Changes to a nanobody against a Burkholderiales ATPase with chaperone activity

The target is an ATPase with chaperone activity from Burkholderiales, possibly a single domain of it.

Target sequence: MNDSITLPASFVSLYQPEGRTRPELPLREIAERHELCEDMAQMLAEPARALPLALGITEADVLERMHAVAGADDTGLSPAEATWVVRRLAELLGWPDPGA

Starting nanobody, numbered sequentially along the chain: EVQLVESGGGVVQPGGSLRLSCAASGFTFSYYYMHWVRQAPGKGPEWVSSISGSGSKILYADSVKGRFTISRDNSKNTLYLQMNSLRPEDTALYYCARTAIPFLQIELKNLLFSYSSQGTLVTVSS

The two are predicted to dock like this:
Amino acid sequence: MNDSITLPASFVSLYQPEGRTRPELPLREIAERHELCEDMAQMLAEPARALPLALGITEADVLERMHAVAGADDTGLSPAEATWVVRRLAELLGWPDPGA
Amino acid sequence: EVQLVESGGGVVQPGGSLRLSCAASGFTFSYYYMHWVRQAPGKGPEWVSSISGSGSKILYADSVKGRFTISRDNSKNTLYLQMNSLRPEDTALYYCARTAIPFLQIELKNLLFSYSSQGTLVTVSS
């Protein structure tokens, strides 16, 4: 298999200690983490899109709820990974970036 | 490529037991929630059980609690369903599914219907 995998710099940086350029994980493992996080964001998009109208809440309220889902103990995501998922979800939905 | 292959189905008498297996490949098995779903003839899909990536969180449908046991072996990339005290209403096509998110009944419904494998047939007949 060709291991020339293009990963977002924003995702790779989650595994880089401050002041270093080499990630703390092998690039293949980072790619596997990225696939998981991207799958999570994609799976949450349809449910999240419906919630502002269904519940009468804001897009930011929805993203906060989705952050709790991504950050639940049994997901196995780090806090940094959970934050990345929610920002990716906002991007997929065309909603304002919660980290801006 | 992601693959899930079910096996272990068959014909059994009421009160009998079967053990289903789901062999997984093409993804990091331990990262994902795994689920068993069944579809009886002429009915819609019904969620049966879920297990977290580590195996630490397990949920069952009320209709199977106390009779079915879900488990996984992450070293073998295999999901299991031990089915005891089988009843005629357990007759169905059983299949496994994966998700990146915790079980939320509404989201699972959408995800479990978006893709189907071959499944394994369980027939419980008197």
């Amino acid at each position: 298999m060709n291991d020339s995998i293009t990963l977002p710099a924003s995702f790779v940086s989650l595994y880089q200690p401050e002041g270093r350029t080499r990630p703390e994980l092998p690039l293949r493992e980072i790619a596997e983490r990225h696939e998981l996080c991207e799958d999570m964001a994609q799976m949450l998009a349809e449910p999240a899109r419906a919630l502002p109208l269904a519940l009468g809440i804001t897009e930011a309220d929805v993203l906060e709820r989705m952050h709790a889902v991504a950050g639940a103990d049994d997901t196995g995501l780090s806090p940094a990974e959970a934050t990345w998922v929610v920002r990716r979800l906002a991007e997929l939905l065309g909603w304002p970036d919660p980290g801006a | 490529e992601v693959q899930l292959v079910e096996s272990g189905g068959g014909v059994v008498q009421p009160g009998g037991s079967l053990r289903l297996s789901c062999a997984a490949s093409g993804f990091t098995f331990s990262y994902y929630y795994m689920h068993w779903v069944r579809q009886a003839p002429g009915k819609g899909p019904e969620w049966v059980s879920s297990i977290s990536g580590s195996g630490s969180k397990i949920l069952y449908a009320d209709s199977v609690k106390g009779r079915f046991t879900i488990s996984r072996d992450n070293s073998k990339n295999t999901l299991y369903l031990q089915m005891n005290s089988l009843r005629p209403e357990d007759t169905a096509l059983y299949y496994c599914a994966r998700t990146a998110i915790p079980f939320l009944q509404i989201e699972l419904k959408n995800l479990l219907f978006s893709y189907s494998s071959q499944g394994t047939l369980v027939t419980v007949s008197s």

Every structure and every verdict on binding here comes from computation rather than experiment.

1. A quick pass on p.Ser52Trp, in the binder's CDR2: it is predicted to hurt binding. Neither the serine nor the much bulkier tryptophan version can be placed reliably on the target, so there are no contacts to explain the loss. The starting design remains the reference, the best design so far.

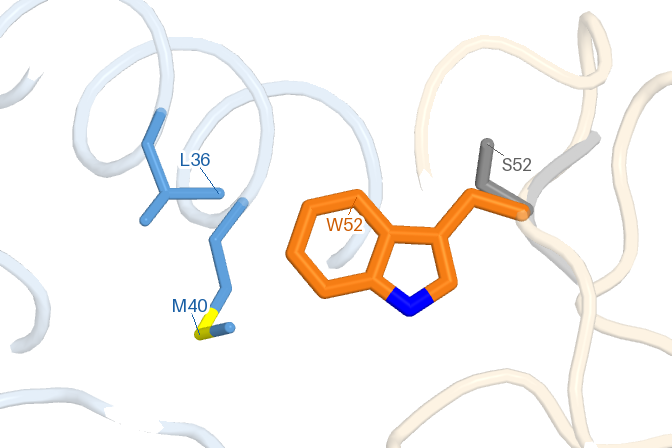
The p.Ser52Trp change, with the old side chain in gray, the new one in orange, and target Leu36 and Met40 in blue. Dashes in these pictures mark polar contacts in a single prediction; only those that persist from model to model count as bonds in the text.

2. With p.Tyr31Phe, p.Tyr32Ala and p.Leu111Phe together, predicted binding goes down. CDR1 loses a hydroxyl at 31 and a whole phenol group at 32, while CDR3 gains a ring. The docking is uncertain before and after, and no single change can be blamed.

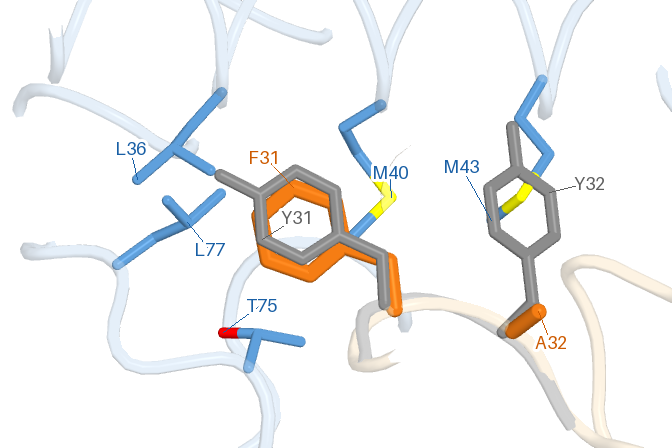
The p.Tyr31Phe and p.Tyr32Ala changes, with target Leu36, Met40, Met43, Thr75 and Leu77.

3. The short version for p.Tyr31Lys, p.Lys57Ser and p.Ala100Phe: worse binding is expected. This step adds a positive charge to CDR1, takes one from CDR2 and puts more bulk in CDR3. Again there is no trustworthy interface from which to read a cause, and the reference stands.

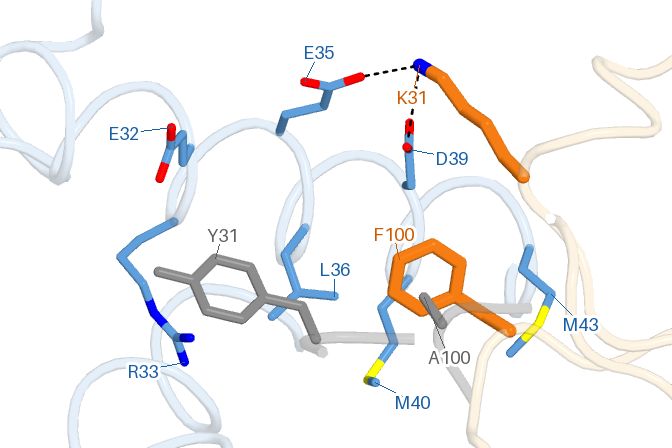
The p.Ala100Phe and p.Tyr31Lys changes, with target residues including Glu32, Leu36, Asp39 and Met43.

4. The p.Thr28Lys variant, modelled with the target, is seemingly a stronger binder. The nanobody now takes up a credible position, with Lys28 of CDR1 lying against target Glu32. Lysine is longer than threonine and positively charged, which plausibly suits this acidic stretch of helix, although the modelled contact is packing rather than a salt bridge. This variant becomes the reference.

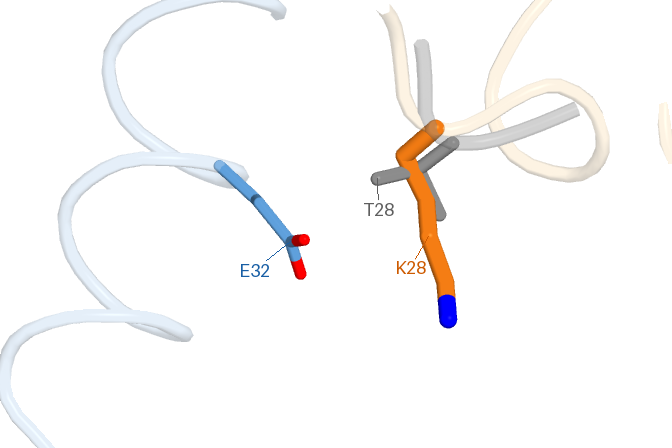
The p.Thr28Lys change, with target Glu32.

5. A first look at p.Tyr31Asp, p.Tyr33Trp and p.Ile101Pro: they hurt predicted binding badly. In the reference, binder Tyr31 rests on target Glu32, Arg33 and Leu36, binder Tyr33 hydrogen-bonds to target Asp74, and binder Ile101 sits on target Met40, Met43 and Leu44. The variant has no dependable placement. Aspartate may be repelled by Glu32, proline may cover the hydrophobic patch poorly, and tryptophan lacks the tyrosine hydroxyl, but this step cannot separate those effects.

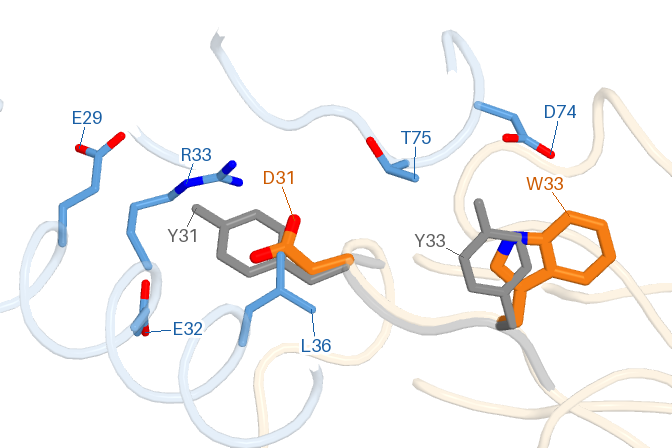
The p.Tyr31Asp and p.Tyr33Trp changes, with target Glu29, Glu32, Arg33, Leu36, Asp74 and Thr75.

6. With p.Phe113Lys, computed binding stays about where it was. Neither side chain at this late CDR3 position keeps up a contact with the target, which probably explains why trading a ring for a charge matters so little. The reference keeps Phe113.

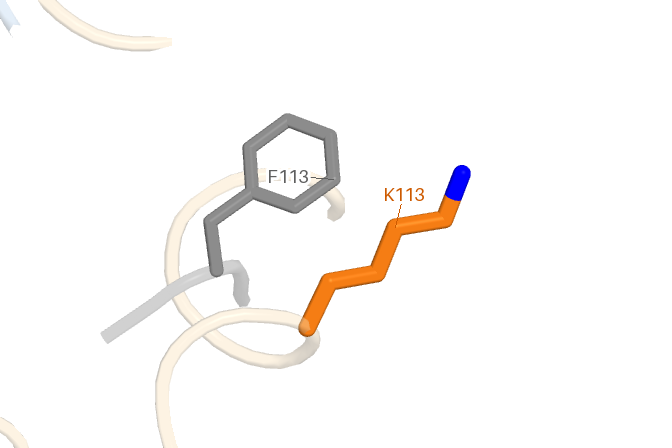
The p.Phe113Lys change, with no target residue close enough to draw.

7. In short, p.Tyr32Arg is predicted to bind far worse. Binder Tyr32 lies against target Leu36 and Asp39 and hydrogen-bonds to the aspartate; with arginine, the docking becomes unreliable. Arginine might look a natural partner for Asp39, but the site appears to prefer a ring that covers the leucine while holding a hydroxyl toward the carboxylate. Tyr32 stays.

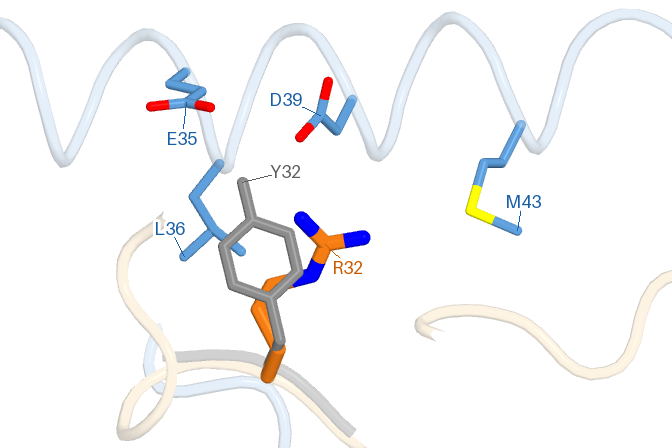
The p.Tyr32Arg change, with target Glu35, Leu36, Asp39 and Met43.

8. The p.Tyr33Trp variant, modelled in the complex, looks a much weaker binder. Binder Tyr33 both touches and hydrogen-bonds to target Asp74, whereas the tryptophan version finds no convincing position. The larger indole may fit poorly or fail to replace the polar contact. This change could by itself account for step 5, though that does not clear the other two. It is discarded.

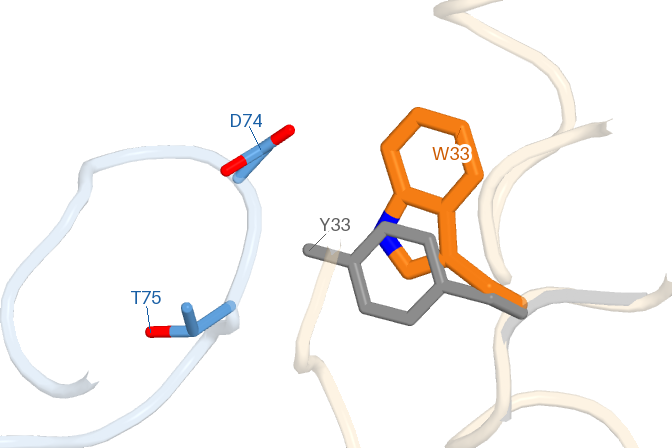
The p.Tyr33Trp change, with target Asp74 and Thr75.

9. A quick pass on p.Ala100Pro with p.Leu112Tyr: the pair is predicted to help binding. Binder Ala100 meets target Asp39 and Met40, and proline keeps both while reaching Met43 as well. Its ring offers more nonpolar surface and may stiffen CDR3. Position 112 has no lasting target contact in either form, so proline is the likelier contributor, though it is not tested alone. Both changes enter the reference.

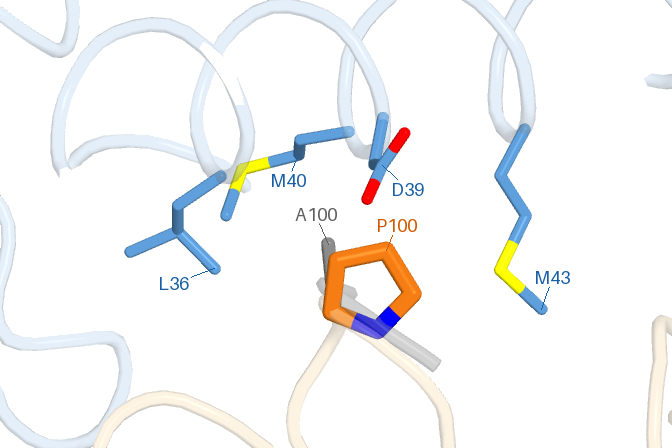
The p.Ala100Pro change, with target Leu36, Asp39, Met40 and Met43.

10. With p.Ile106Leu, predicted binding essentially stays put. The binder's isoleucine only grazes target Met43, and leucine grazes target Leu44 instead. Exchanging one marginal contact for another at the rim of the hydrophobic patch seems to gain nothing, and Ile106 is retained.

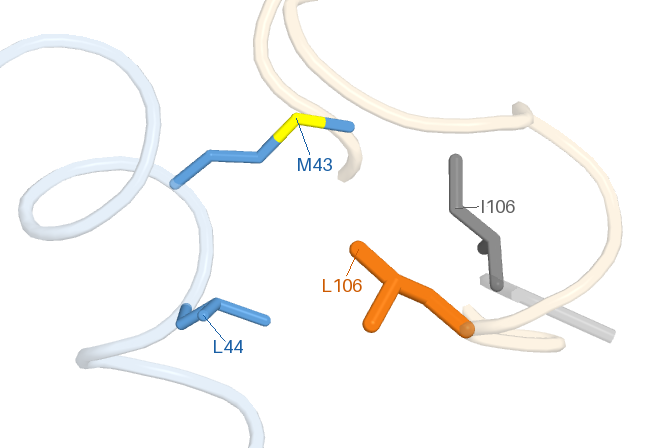
The p.Ile106Leu change, with target Met43 and Leu44.

11. The short version for p.Ile101Leu, p.Pro102Asn and p.Ile106Leu: little change in binding is expected. Binder Leu101 keeps target Met40 and Leu44, gives up Met43, and picks up Val69 and Thr75. Binder Pro102 sits against target Asp74, which asparagine hardly reaches, and binder Leu106 only brushes target Met43, Leu44 and Val69. A gain at 101 may offset a loss at 102, or all three may be nearly neutral. None is carried forward from this step.

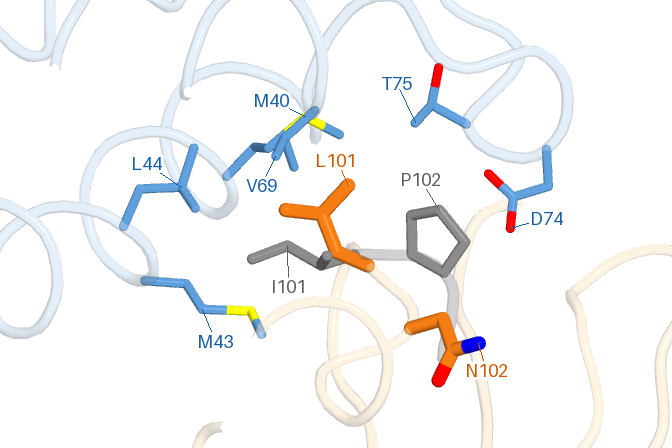
The p.Ile101Leu and p.Pro102Asn changes, with target Met40, Met43, Leu44, Val69, Asp74 and Thr75.

12. The p.Phe103Ile variant, modelled with the target, seems much the same as a binder. Although it directly follows the CDR3 residues that lie on the target, position 103 makes no persistent contact with either side chain, so its shape presumably matters little. The reference is unchanged.

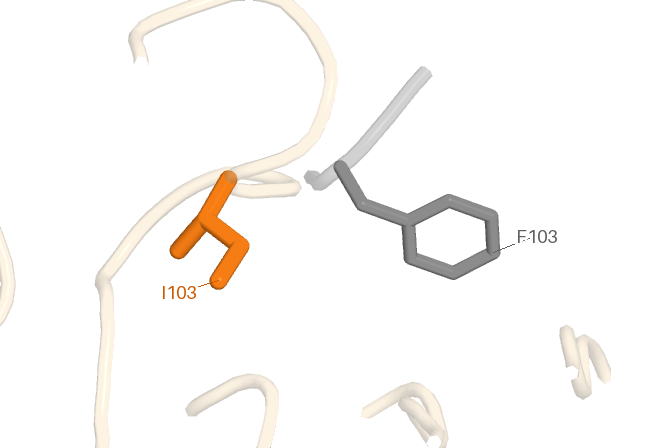
The p.Phe103Ile change, with no target residue within drawing distance.

13. A first look at p.Lys28Pro: it hurts computed binding severely. The binder gives up the lysine that leans on target Glu32, and the complex is no longer well defined. Proline has neither the reach nor the charge, and it may also distort CDR1. Since the threonine version also docks uncertainly, lysine probably contributes something of its own here, and it stays.

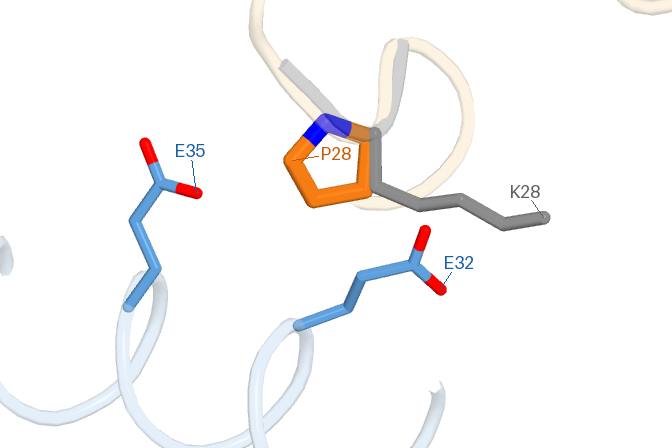
The p.Lys28Pro change, with target Glu32 and Glu35.

14. With p.Tyr32Lys and p.Ile106Phe, predicted binding drops sharply. Binder Tyr32 supplies packing against target Leu36 and Asp39 and a hydrogen bond to the latter, while binder Ile106 merely skims target Met43. The variant cannot be placed with confidence and is dropped. By analogy with step 7, losing the tyrosine is the likelier cause, though crowding by Phe106 cannot be excluded.

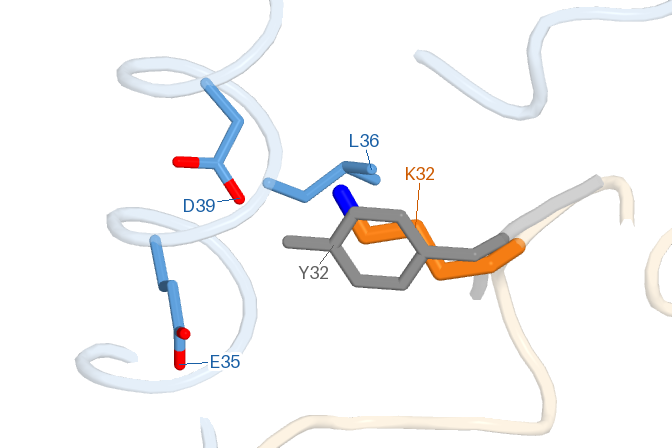
The p.Tyr32Lys change, with target Glu35, Leu36 and Asp39.

15. In short, p.Gly53Gln with p.Asn110Lys is predicted to bind about as well as the reference. Neither original residue engages the target consistently. Binder Gln53 now hydrogen-bonds to the backbone of target Asp74, and binder Lys110 forms a salt bridge with target Glu46. These new contacts do not explain the flat result; perhaps they only repay the cost of desolvating and ordering flexible side chains. The pair is not adopted.

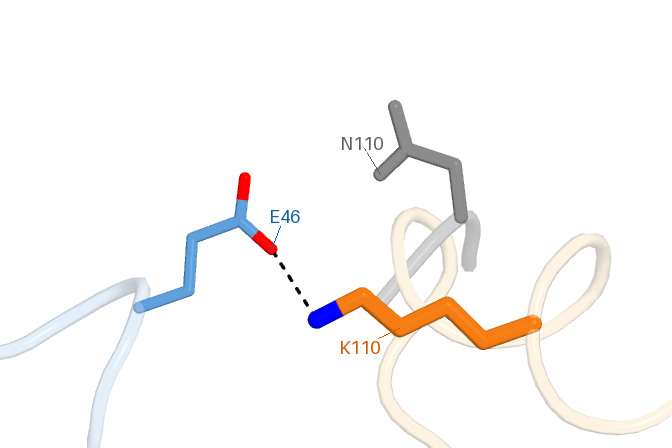
The p.Asn110Lys change, with target Glu46.

16. The variant with p.Tyr32Asn and p.Tyr33Arg, modelled in the complex, appears a far weaker binder. In the current reference, binder Tyr32 still holds target Leu36 and Asp39, while binder Tyr33 now has only a glancing contact with target Asp74. Replacing both leaves no reliable docking. Asparagine is probably too short to stand in for Tyr32, but position 33 is also sensitive, so either change could be responsible. Both tyrosines stay.

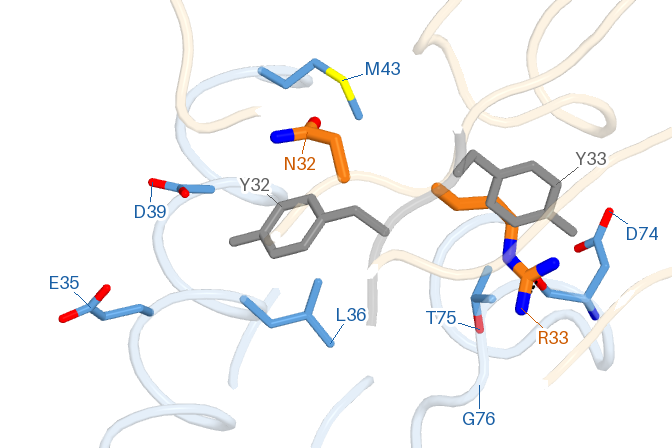
The p.Tyr32Asn and p.Tyr33Arg changes, with target residues including Leu36, Asp39, Asp74 and Thr75.

17. A quick pass on p.Pro100Thr with p.Pro102Asn: a large loss of binding is predicted. Binder Pro100 fits against target Asp39, Met40 and Met43, and binder Pro102 against target Asp74; without them, the placement is uncertain. The prolines may hold CDR3 in shape as well as providing contact. Asn102 is tolerated in step 11, albeit among different neighbours, which points toward Thr100 or the loss of both rings together. The reference stands.

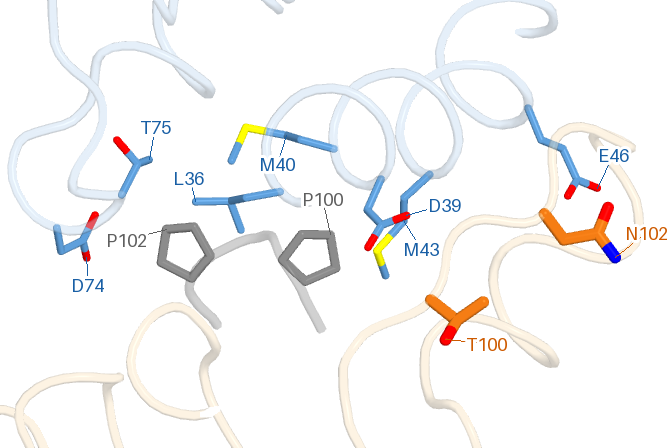
The p.Pro100Thr and p.Pro102Asn changes, with target residues including Asp39, Met40, Met43 and Asp74.

18. With p.Gly53Gln, p.Ser56Asp and p.Ile101Leu, predicted binding goes up. Binder Gln53 makes a hydrogen bond to the backbone of target Asp74, where glycine offers no steady contact. Binder Leu101 keeps the isoleucine's contacts with target Met40, Met43 and Leu44 and adds Val69, perhaps because it branches farther from the backbone. Position 56 has no regular partner as serine or aspartate. Gln53 and Leu101 each appear in an earlier neutral step, so the gain cannot be assigned to one change. All three enter the reference.

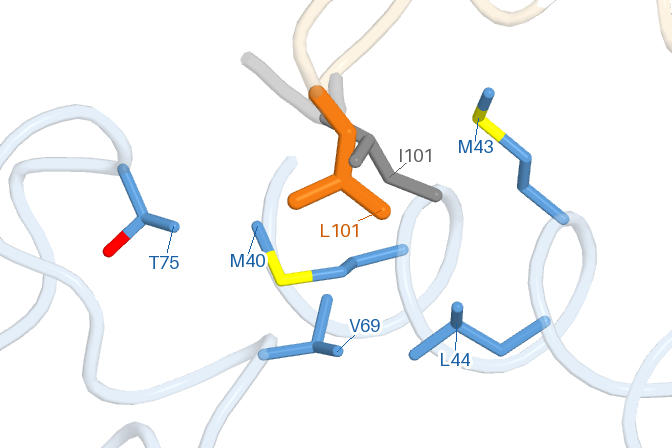
The p.Ile101Leu change, with target Met40, Met43, Leu44, Val69 and Thr75.

19. The short version for p.Phe103Ile on this new reference: no real change in binding is expected. As in step 12, neither phenylalanine nor isoleucine stays in touch with the target, consistent with a side chain outside the interface. Phe103 is retained.

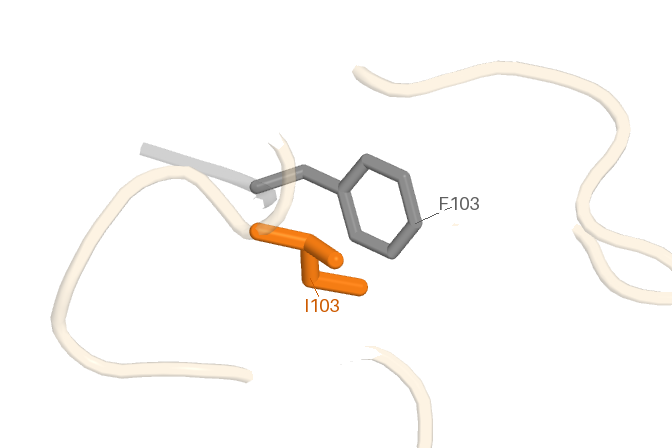
The p.Phe103Ile change, with no target residue near enough to show.

The best design overall comes from step 18 and carries p.Thr28Lys, p.Gly53Gln, p.Ser56Asp, p.Ala100Pro, p.Ile101Leu and p.Leu112Tyr. It is predicted to bind far better than the starting nanobody, with moderate confidence in the modelled interface.

Final sequence: EVQLVESGGGVVQPGGSLRLSCAASGFKFSYYYMHWVRQAPGKGPEWVSSISQSGDKILYADSVKGRFTISRDNSKNTLYLQMNSLRPEDTALYYCARTPLPFLQIELKNLYFSYSSQGTLVTVSS

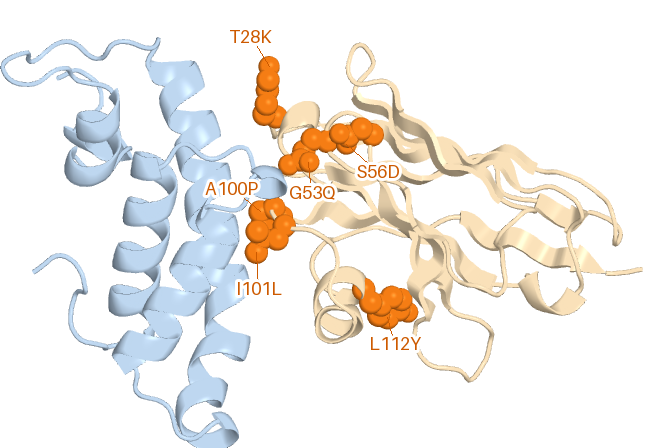
The whole final complex, with the target in pale blue, the binder in pale orange, and side chains that differ from the start as orange spheres.

The predictions favor a binder that covers the target's hydrophobic patch at Met40, Met43, Leu44 and Val69 while complementing the acidic residues nearby. CDR3 does the covering, best with proline at 100 and an aliphatic side chain at 101, leucine in the best design. Binder Thr99 and Glu107 also lie against target Met43. In CDR1, the favored residues are a long, positive lysine at 28 beside target Glu32, a tyrosine at 31 over target Glu32, Arg33 and Leu36, and a tyrosine at 32 that both covers target Leu36 and hydrogen-bonds to Asp39.

Among the polar contacts in the final model, binder Arg98 forms salt bridges with target Glu35 and Asp39. Target Asp74 receives a salt bridge from binder Lys57, a hydrogen bond to its backbone from Gln53, and packing from Pro102. These roles, like that of Tyr31, are read from the structure and are not isolated by single changes.

The predictions argue against replacing binder Tyr32, even with a positive residue, against tryptophan at 33 or proline at 28, and against removing both CDR3 prolines. Positive charge thus seems useful only where it fits without displacing a well-seated ring. The single changes tried at binder positions 103, 106 and 113, which contact the target marginally at most, are tolerated but bring no predicted gain.